A minibinder against an archaeal VapC family toxin

Target, a type II toxin-antitoxin system VapC family toxin from Candidatus Aenigmatarchaeota archaeon: MKRKKLQKILRKFQRLPSHVMDTNILIEALKDTKLGNICSDYLNRIGYKYRGFLCSSVLGEFLLHVLKDIKEPEERRFMLEFIDKISRKTKCGYSSLKYESFHIVDKIKEIDSRIEDMDAIHLANCIQDKANVFVTLDEKLVSNTRLEKEFSIKILHPEKL

Starting binder, 63 residues: MRFPSSAKQFVIRIAEELGDDPETEQFASQLPAAVEEYEDNGDDPDDDELESIFENVLDELDE

Predicted complex (target, then binder):
Amino acid sequence: MKRKKLQKILRKFQRLPSHVMDTNILIEALKDTKLGNICSDYLNRIGYKYRGFLCSSVLGEFLLHVLKDIKEPEERRFMLEFIDKISRKTKCGYSSLKYESFHIVDKIKEIDSRIEDMDAIHLANCIQDKANVFVTLDEKLVSNTRLEKEFSIKILHPEKL
Amino acid sequence: MRFPSSAKQFVIRIAEELGDDPETEQFASQLPAAVEEYEDNGDDPDDDELESIFENVLDELDE
């Protein structure tokens, strides 16, 4: 048995930074575009370069997008199978915003009133869990210095990862 | 408090790294069951708890 090799793998994994990803990463990863490839490649690095987490609010927003915006039955089924694999096959951990952390949502919106409600909820979950990075395509959030300084977190586009 | 454990991510990650190597086959088969047993009895393991599960499986196999 290669105990030393196995122990090294565990220690390397536990030193990986923790990421919470925005809904737009998941949606774009399904597209055959340059940006879609960047998002898909990022998702493939989870478990190897980062520990990844899926917030229940992100899952909910993804499902709402499928219900409201995706009309073709086969495309809808493909998207549901994709999110089901991510949710069930445990490539990502799960987290939900707790009631005692709800004040963080208000603080985020006080710092920057441009932030949409769902983004504030996702980010609040990230802050609640003391994740290292929130990963998003939203230009209002990426490298938002006021939010990063206030909460000691990085907000990054997957191209920088 | 640290970020909640992602023990399932680790189980998937190490299984892929070990592949079909017969030298680690027993470890690769036993670790997922040990993690599942822990989670069935409560919450997800934190990093210290995952390390304990990991070491216990290794100790059992070294007998």
């Amino acid at each position: 048995m290669k105990r030393k090799k196995l122990q090294k793998i565990l220690r390397k994994f536990q030193r990986l930074p923790s990421h919470v990803m925005d809904t737009n990463i998941l949606i774009e990863a399904l597209k055959d575009t340059k940006l879609g490839n960047i998002c898909s490649d990022y998702l493939n690095r989870i478990g190897y370069k980062y520990r990844g987490f899926l917030c229940s609010s992100v899952l909910g927003e993804f499902l709402l997008h499928v219900l409201k915006d995706i009309k073709e039955p086969e495309e809808r089924r493909f998207m549901l199978e994709f999110i089901d694999k991510i949710s069930r096959k445990t490539k990502c951990g799960y987290s939900s915003l707790k009631y005692e952390s709800f004040h963080i949502v208000d603080k985020i919106k006080e710092i920057d009133s441009r932030i949409e409600d769902m983004d504030a909820i996702h980010l609040a979950n990230c802050i609640q869990d003391k994740a290292n990075v929130f990963v998003t395509l939203d230009e209002k959030l990426v490298s938002n210095t006021r939010l990063e300084k206030e909460f000691s977190i990085k907000i990054l586009h997957p191209e920088k990862l | 408090m640290r970020f909640p454990s992602s023990a399932k991510q680790f189980v998937i990650r190490i299984a892929e790294e070990l592949g079909d190597d017969p030298e680690t086959e027993q470890f690769a088969s036993q670790l997922p069951a040990a993690v599942e047993e822990y989670e069935d009895n409560g919450d997800d393991p934190d990093d210290d708890e995952l390390e304990s599960i990991f070491e216990n499986v290794l100790d059992e196999l070294d007998e």

The site centred on the target's N-terminal helix, where L6, I9, L10 and F13 formed a hydrophobic stripe among basic residues. The binder covered it with F10, I14 and L18 from helix 1, F27 from helix 2, and L50 and F54 from helix 3, while its E55, D59 and D62 paired with target R3. Alongside, binder Q9 hydrogen-bonded to the backbone of target G52, and the binder's N-terminal loop reached target F53 and D129. All structures and outcomes here were computed, and binding was never measured.

Round 1. The starting design took Q9->N + D47->T + L58->Y. Besides its bond to target G52, Q9 had touched target F13, R51, K91 and C92. In helix 3, D47 had engaged target Q14 and R51, and L58 had rested on target R3. Predicted affinity fell sharply, and the binder could not be placed reliably. The shorter asparagine may have missed the backbone partner, though a lost salt bridge to target R51 could also have mattered.

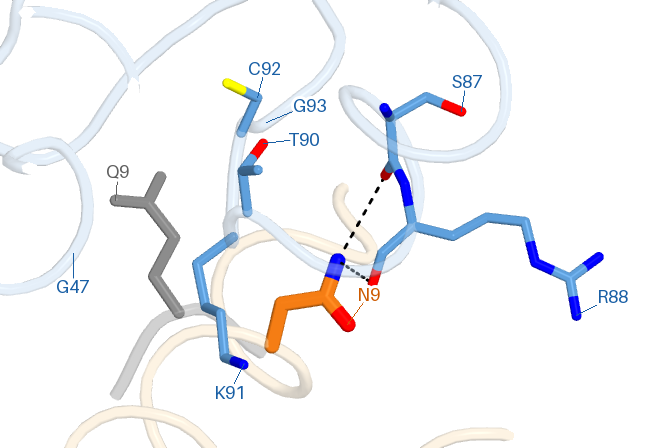
Q9->N near target G47, T90, K91 and C92, with the old side chain gray, the new one orange and target residues blue. Here and below, any dashes link polar atoms that lie close in one sampled model; some don't hold up in repeat predictions, and the text doesn't count them.

Round 2. D47->K + L58->R + D59->Y altered helix 3, where D47 had formed a salt bridge with target R51 and the other two had met target R3. The fall in predicted affinity was steep, with no dependable placement. Removing two salt bridges and adding two positive charges probably set the helix against these arginines.

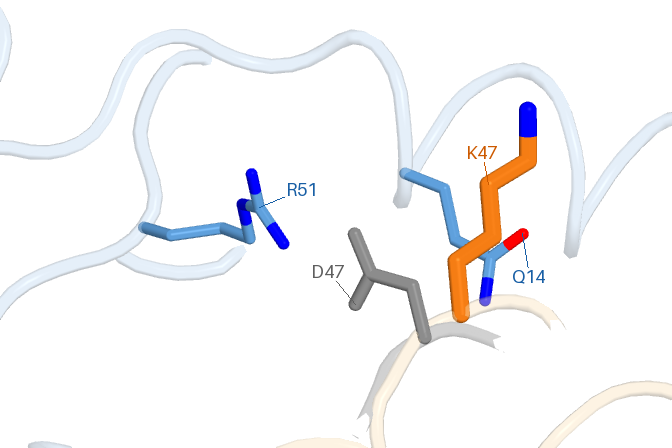
D47->K, overlaid on the earlier pose, beside target Q14 and R51.

Round 3. Next came K8->S + F10->L + F27->M. K8 had touched target T90, F10 had covered target I9, L10 and F13, and F27 had met target L6. Predicted affinity fell. The serine touched target K91 and the leucine kept all three partners, but the methionine found no lasting contact. Losing two aromatic rings may have thinned the cover over the stripe.

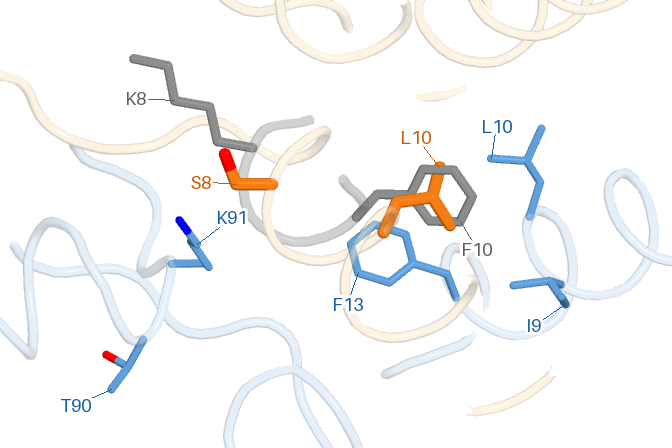
F10->L and K8->S with target I9, L10, F13, T90 and K91.

Round 4. D21->E + E23->Y + T24->V changed the loop after helix 1. E23 had paired with target K2, while D21 and T24 had grazed target K2 and L6, respectively. Predicted affinity fell a long way. The new glutamate took over the salt bridge and the tyrosine lay against target K2 and L6, while the valine held nothing. Binder F3 and L50 lost contacts elsewhere, but the local changes hardly explain so large a fall.

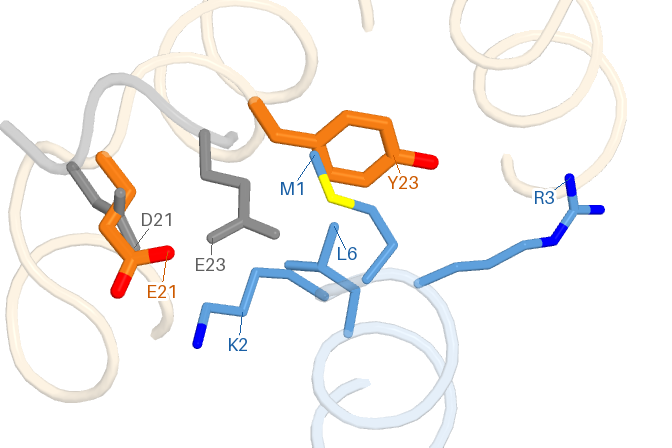
E23->Y and D21->E near target K2 and L6, with the old binder overlaid on the new pose.

Round 5. In helix 1, I12->D + E16->R replaced a residue resting on target T90 and one hydrogen-bonded to target Y48. Predicted affinity rose, and this became the current lead. The aspartate only brushed target T90 and K91, and the arginine lay against target Y48 despite the nearby positive charge of target K91. Binder E17 also reached that tyrosine and binder D21 paired with target K5, while some stripe contacts lapsed. The benefit may have come from the helix resettling.

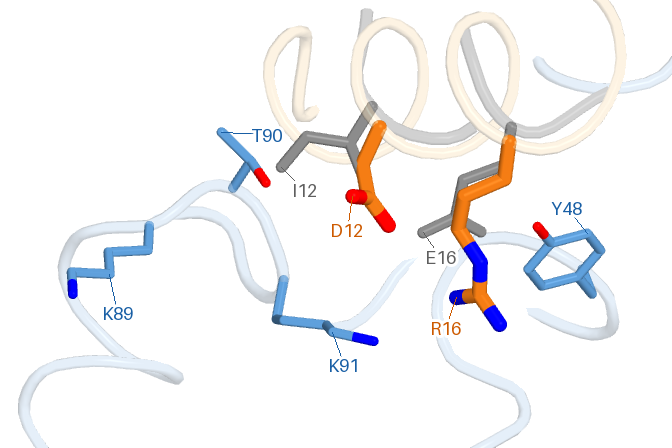
I12->D and E16->R with target Y48, K89, T90 and K91.

Round 6. The new lead received R2->A + L58->E. Binder R2 had lacked a regular partner, whereas L58 had touched target M1 and R3. Predicted affinity fell heavily, leaving no trustworthy model of the complex. Even beside an arginine, position 58 may need leucine's shape and nonpolar surface more than a negative charge.

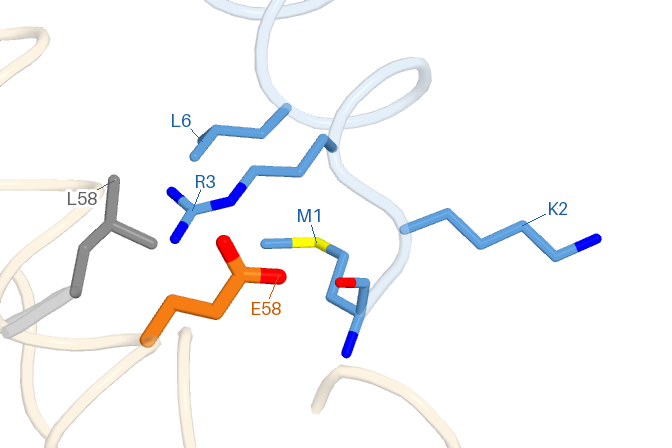
L58->E with target M1, K2, R3 and L6.

Round 7. S6->I + E17->R replaced a loop serine lying against target F13 and F53 and a helix 1 glutamate touching target Y48. A large fall in predicted affinity followed, and the binder's position became uncertain. Branched isoleucine may have fitted poorly, or the basic target may have repelled the arginine.

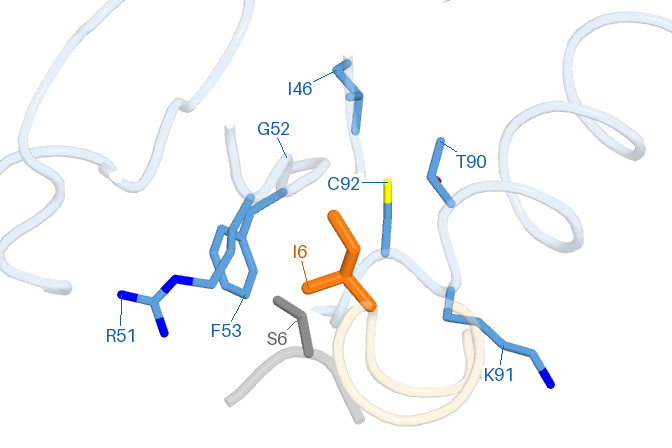
S6->I near target R51, G52, F53 and C92.

Round 8. Before E23->V + L50->Y, the loop glutamate had touched target K2 and the helix 3 leucine target L10. Predicted affinity fell steeply. The binder shifted, with the valine meeting target R3 and the tyrosine finding no stable partner, and binder R13 lost its hydrogen bond to the target G47 backbone. The bulkier tyrosine may have unseated helix 3.

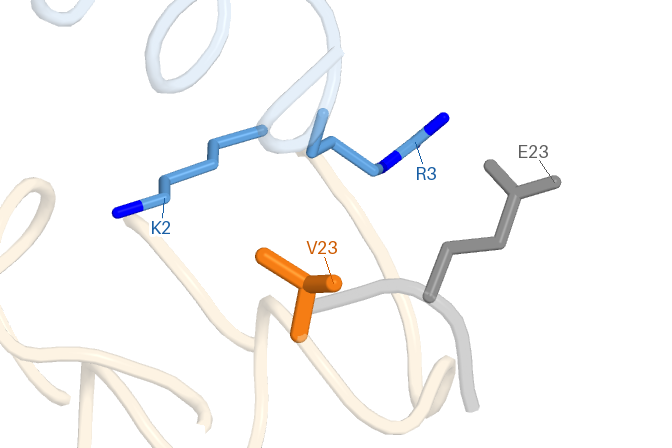
E23->V near target K2 and R3, with the old binder overlaid on the new pose.

Round 9. E23->W + L61->I + D62->W changed the partners of target K2, M1 and R3, respectively. Predicted affinity fell sharply, and no convincing complex emerged. Two large indoles were probably poor substitutes for acids facing this basic tip.

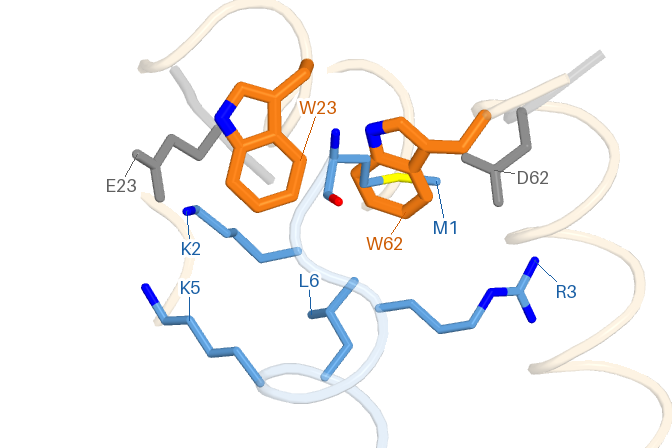
E23->W and D62->W, overlaid on the earlier pose, near target M1, K2 and R3.

Round 10. L18->M + F54->L involved two residues over the stripe: L18 had skimmed target L6 and I9, and F54 had spanned target L6, Q7 and L10. The fall in predicted affinity was large. The methionine reached target K5 and L6, but the leucine kept only target L10, and binder D21 lost its salt bridge. The ring's breadth was likely missed.

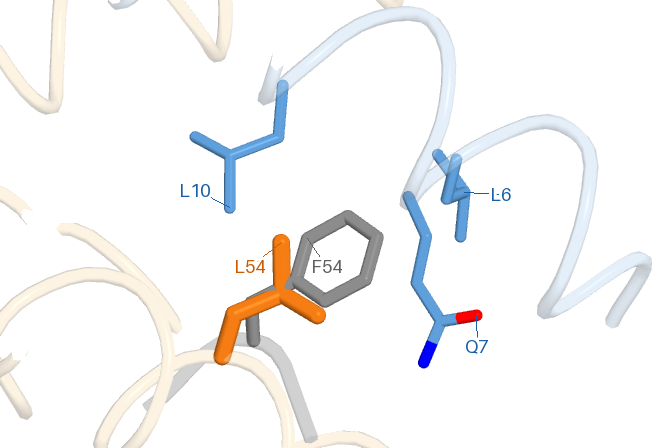
F54->L with target L6, Q7 and L10.

Round 11. The N-terminal loop took F3->M + S6->Y. F3 had lain against target S18, V20, F53 and D129, and S6 against target F13 and F53. Predicted affinity rose, and both mutations joined the current lead. The methionine merely grazed target D129, but the tyrosine spread across target F13, S18, R51, G52 and F53. In effect the loop's aromatic anchor had moved to position 6, which plausibly suited this surface better.

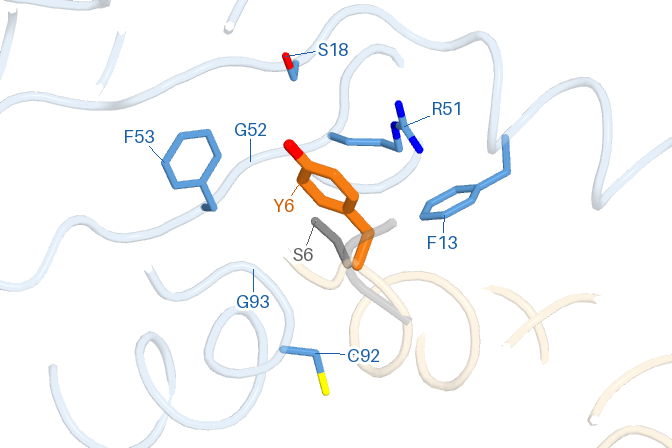
S6->Y with target F13, S18, R51, G52 and F53.

Round 12. S5->E + Q9->E followed. S5 had lightly touched target C92 and G93, while Q9 had contacted target F13 and T90 and bonded to the target G52 backbone. Predicted affinity fell far, with no reliable binding arrangement. Glutamate has glutamine's reach but cannot donate a side-chain hydrogen bond, and partly burying its charge was probably costly.

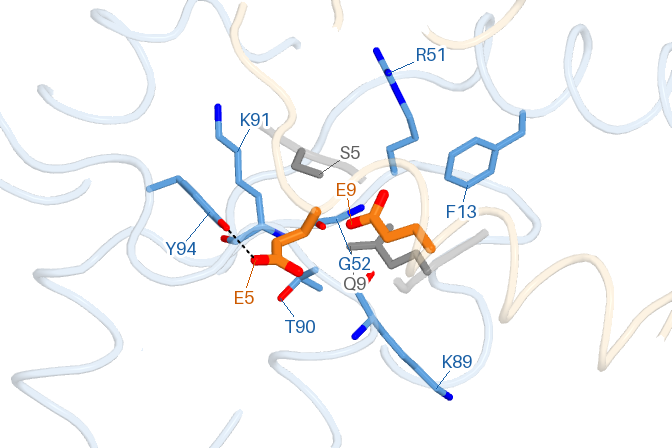
Q9->E and S5->E near target F13, G52 and T90.

Round 13. Helix 1 received K8->R + R13->F + I14->L. K8 had brushed target R88, K89 and C92, R13 had bonded to the target G47 backbone and touched target Y48, and I14 had grazed target I9. Predicted affinity fell. The new arginine had no consistent partner, the phenylalanine met target I9, K12, F13 and L16, and the leucine rested on target I9. Binder M1, P4 and Y6 each lost a contact, perhaps outweighing those gains.

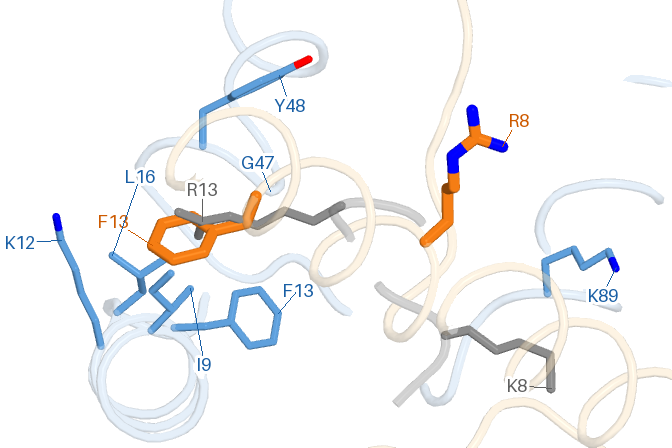
R13->F and K8->R near target I9, K12, F13, L16 and K89.

Round 14. In M3->K + R13->F + L61->M, M3 had scarcely reached target D129, R13 had engaged target G47 and Y48, and L61 by now had no regular partner. Predicted affinity rose, making this the current lead. Neither the lysine nor the new methionine held the target, while the phenylalanine again met target I9, K12, F13 and L16. Binder R16 took over the bond to target G47. The ring probably extended the hydrophobic cover, though round 13 showed that the accompanying mutations mattered.

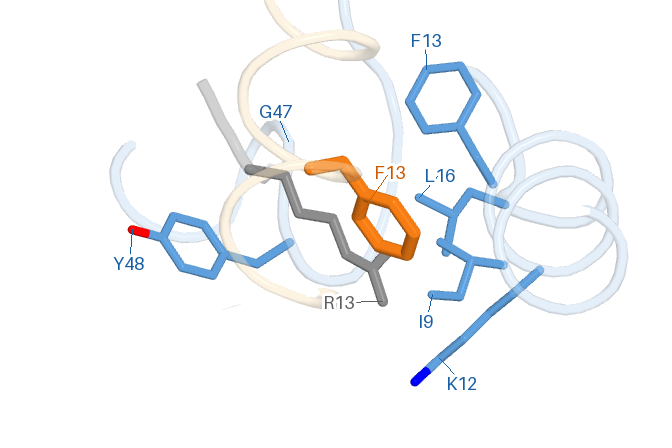
R13->F with target I9, K12, F13, L16, G47 and Y48.

Round 15. M1->S + S5->G altered the N-terminal loop, where binder M1 had touched target K98 and S5 had shared a backbone hydrogen bond with target C92. This time predicted affinity fell. Both replacements made only glancing contacts. Glycine can form the same backbone bond, so its flexibility may have loosened the loop.

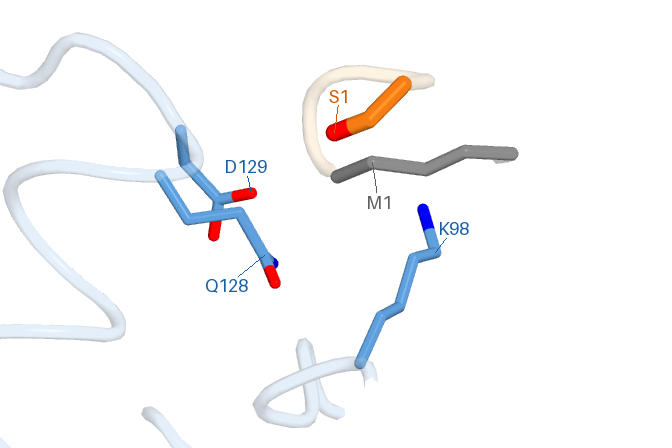
M1->S with target K98, Q128 and D129.

Round 16. R2->T + K8->R changed an unengaged loop residue and a helix 1 lysine skimming target R88 and K89. Predicted affinity held about level, and the current lead was retained. The threonine brushed target S95, S96 and K98, and the arginine kept the lysine's faint contacts, suggesting that both positions were peripheral.

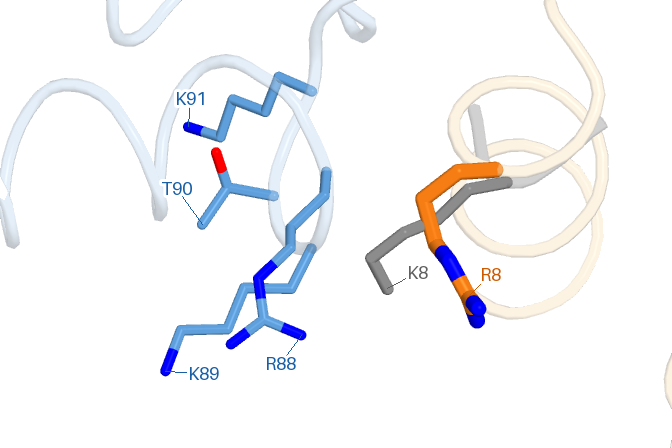
K8->R with target R88, K89, T90 and K91.

Round 17. P4->T + Q9->K + E55->Q spanned the interface. P4 had rested on target F53 and D129, Q9 had bonded to the backbone of target G52 and T90, and E55 had engaged target R3 and Q7. Predicted affinity fell sharply, and the binder moved. The threonine disengaged, the lysine lay against target K89, and the new glutamine kept the bond to target Q7 without the salt bridge. Every substitution of binder Q9 accompanied a large fall, suggesting that both its length and its neutral amide mattered, although it was never changed alone.

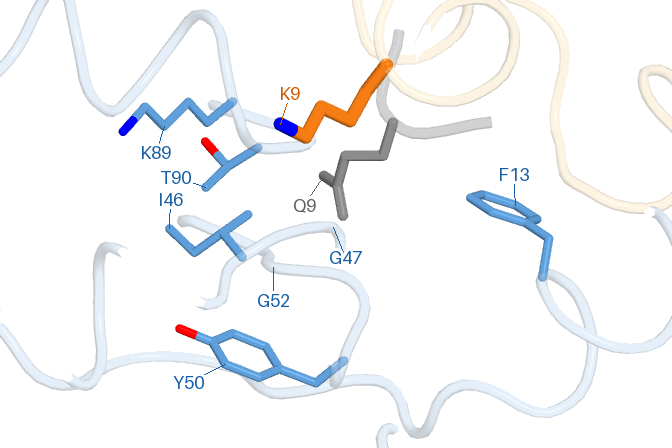
Q9->K near target F13, G47, G52, K89 and T90.

The best design was the lead from round 14, carrying F3->K + S6->Y + I12->D + R13->F + E16->R + L61->M. Its predicted affinity had risen far above the start, and its interface was modelled with confidence.

Final binder: MRKPSYAKQFVDFIARELGDDPETEQFASQLPAAVEEYEDNGDDPDDDELESIFENVLDEMDE

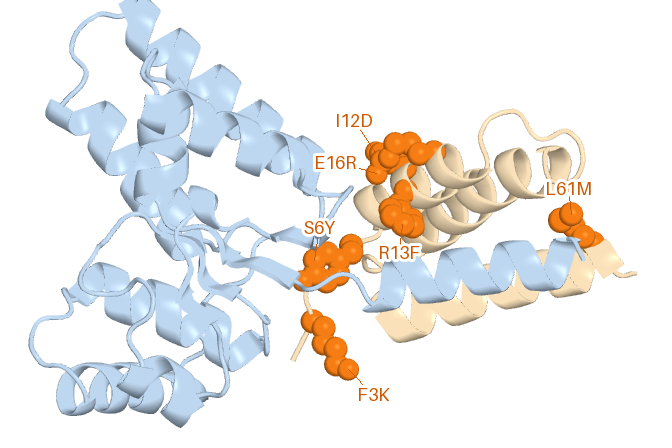
The final complex, with the target pale blue, the binder pale orange and side chains that differ from the start as orange spheres.

For this target, the predictions favor broad aromatic cover of the hydrophobic stripe by binder F10, F13, F27 and F54, supported by aliphatic I14, L18 and L58. Beside the stripe, they favor binder Y6 against target F13 and F53, and hydrogen bonds to the target backbone from binder S5, R16 and especially Q9. At the rim they favor acids: binder E55, D59 and D62 around target R3, D47 at target R51, D21 at target K5, and E23 near target K2. Since mutations always came in groups, these individual preferences remain inferences. The predictions argue against shrinking the aromatics on the stripe, shortening or charging position 9, and replacing those rim acids with basic or bulky side chains.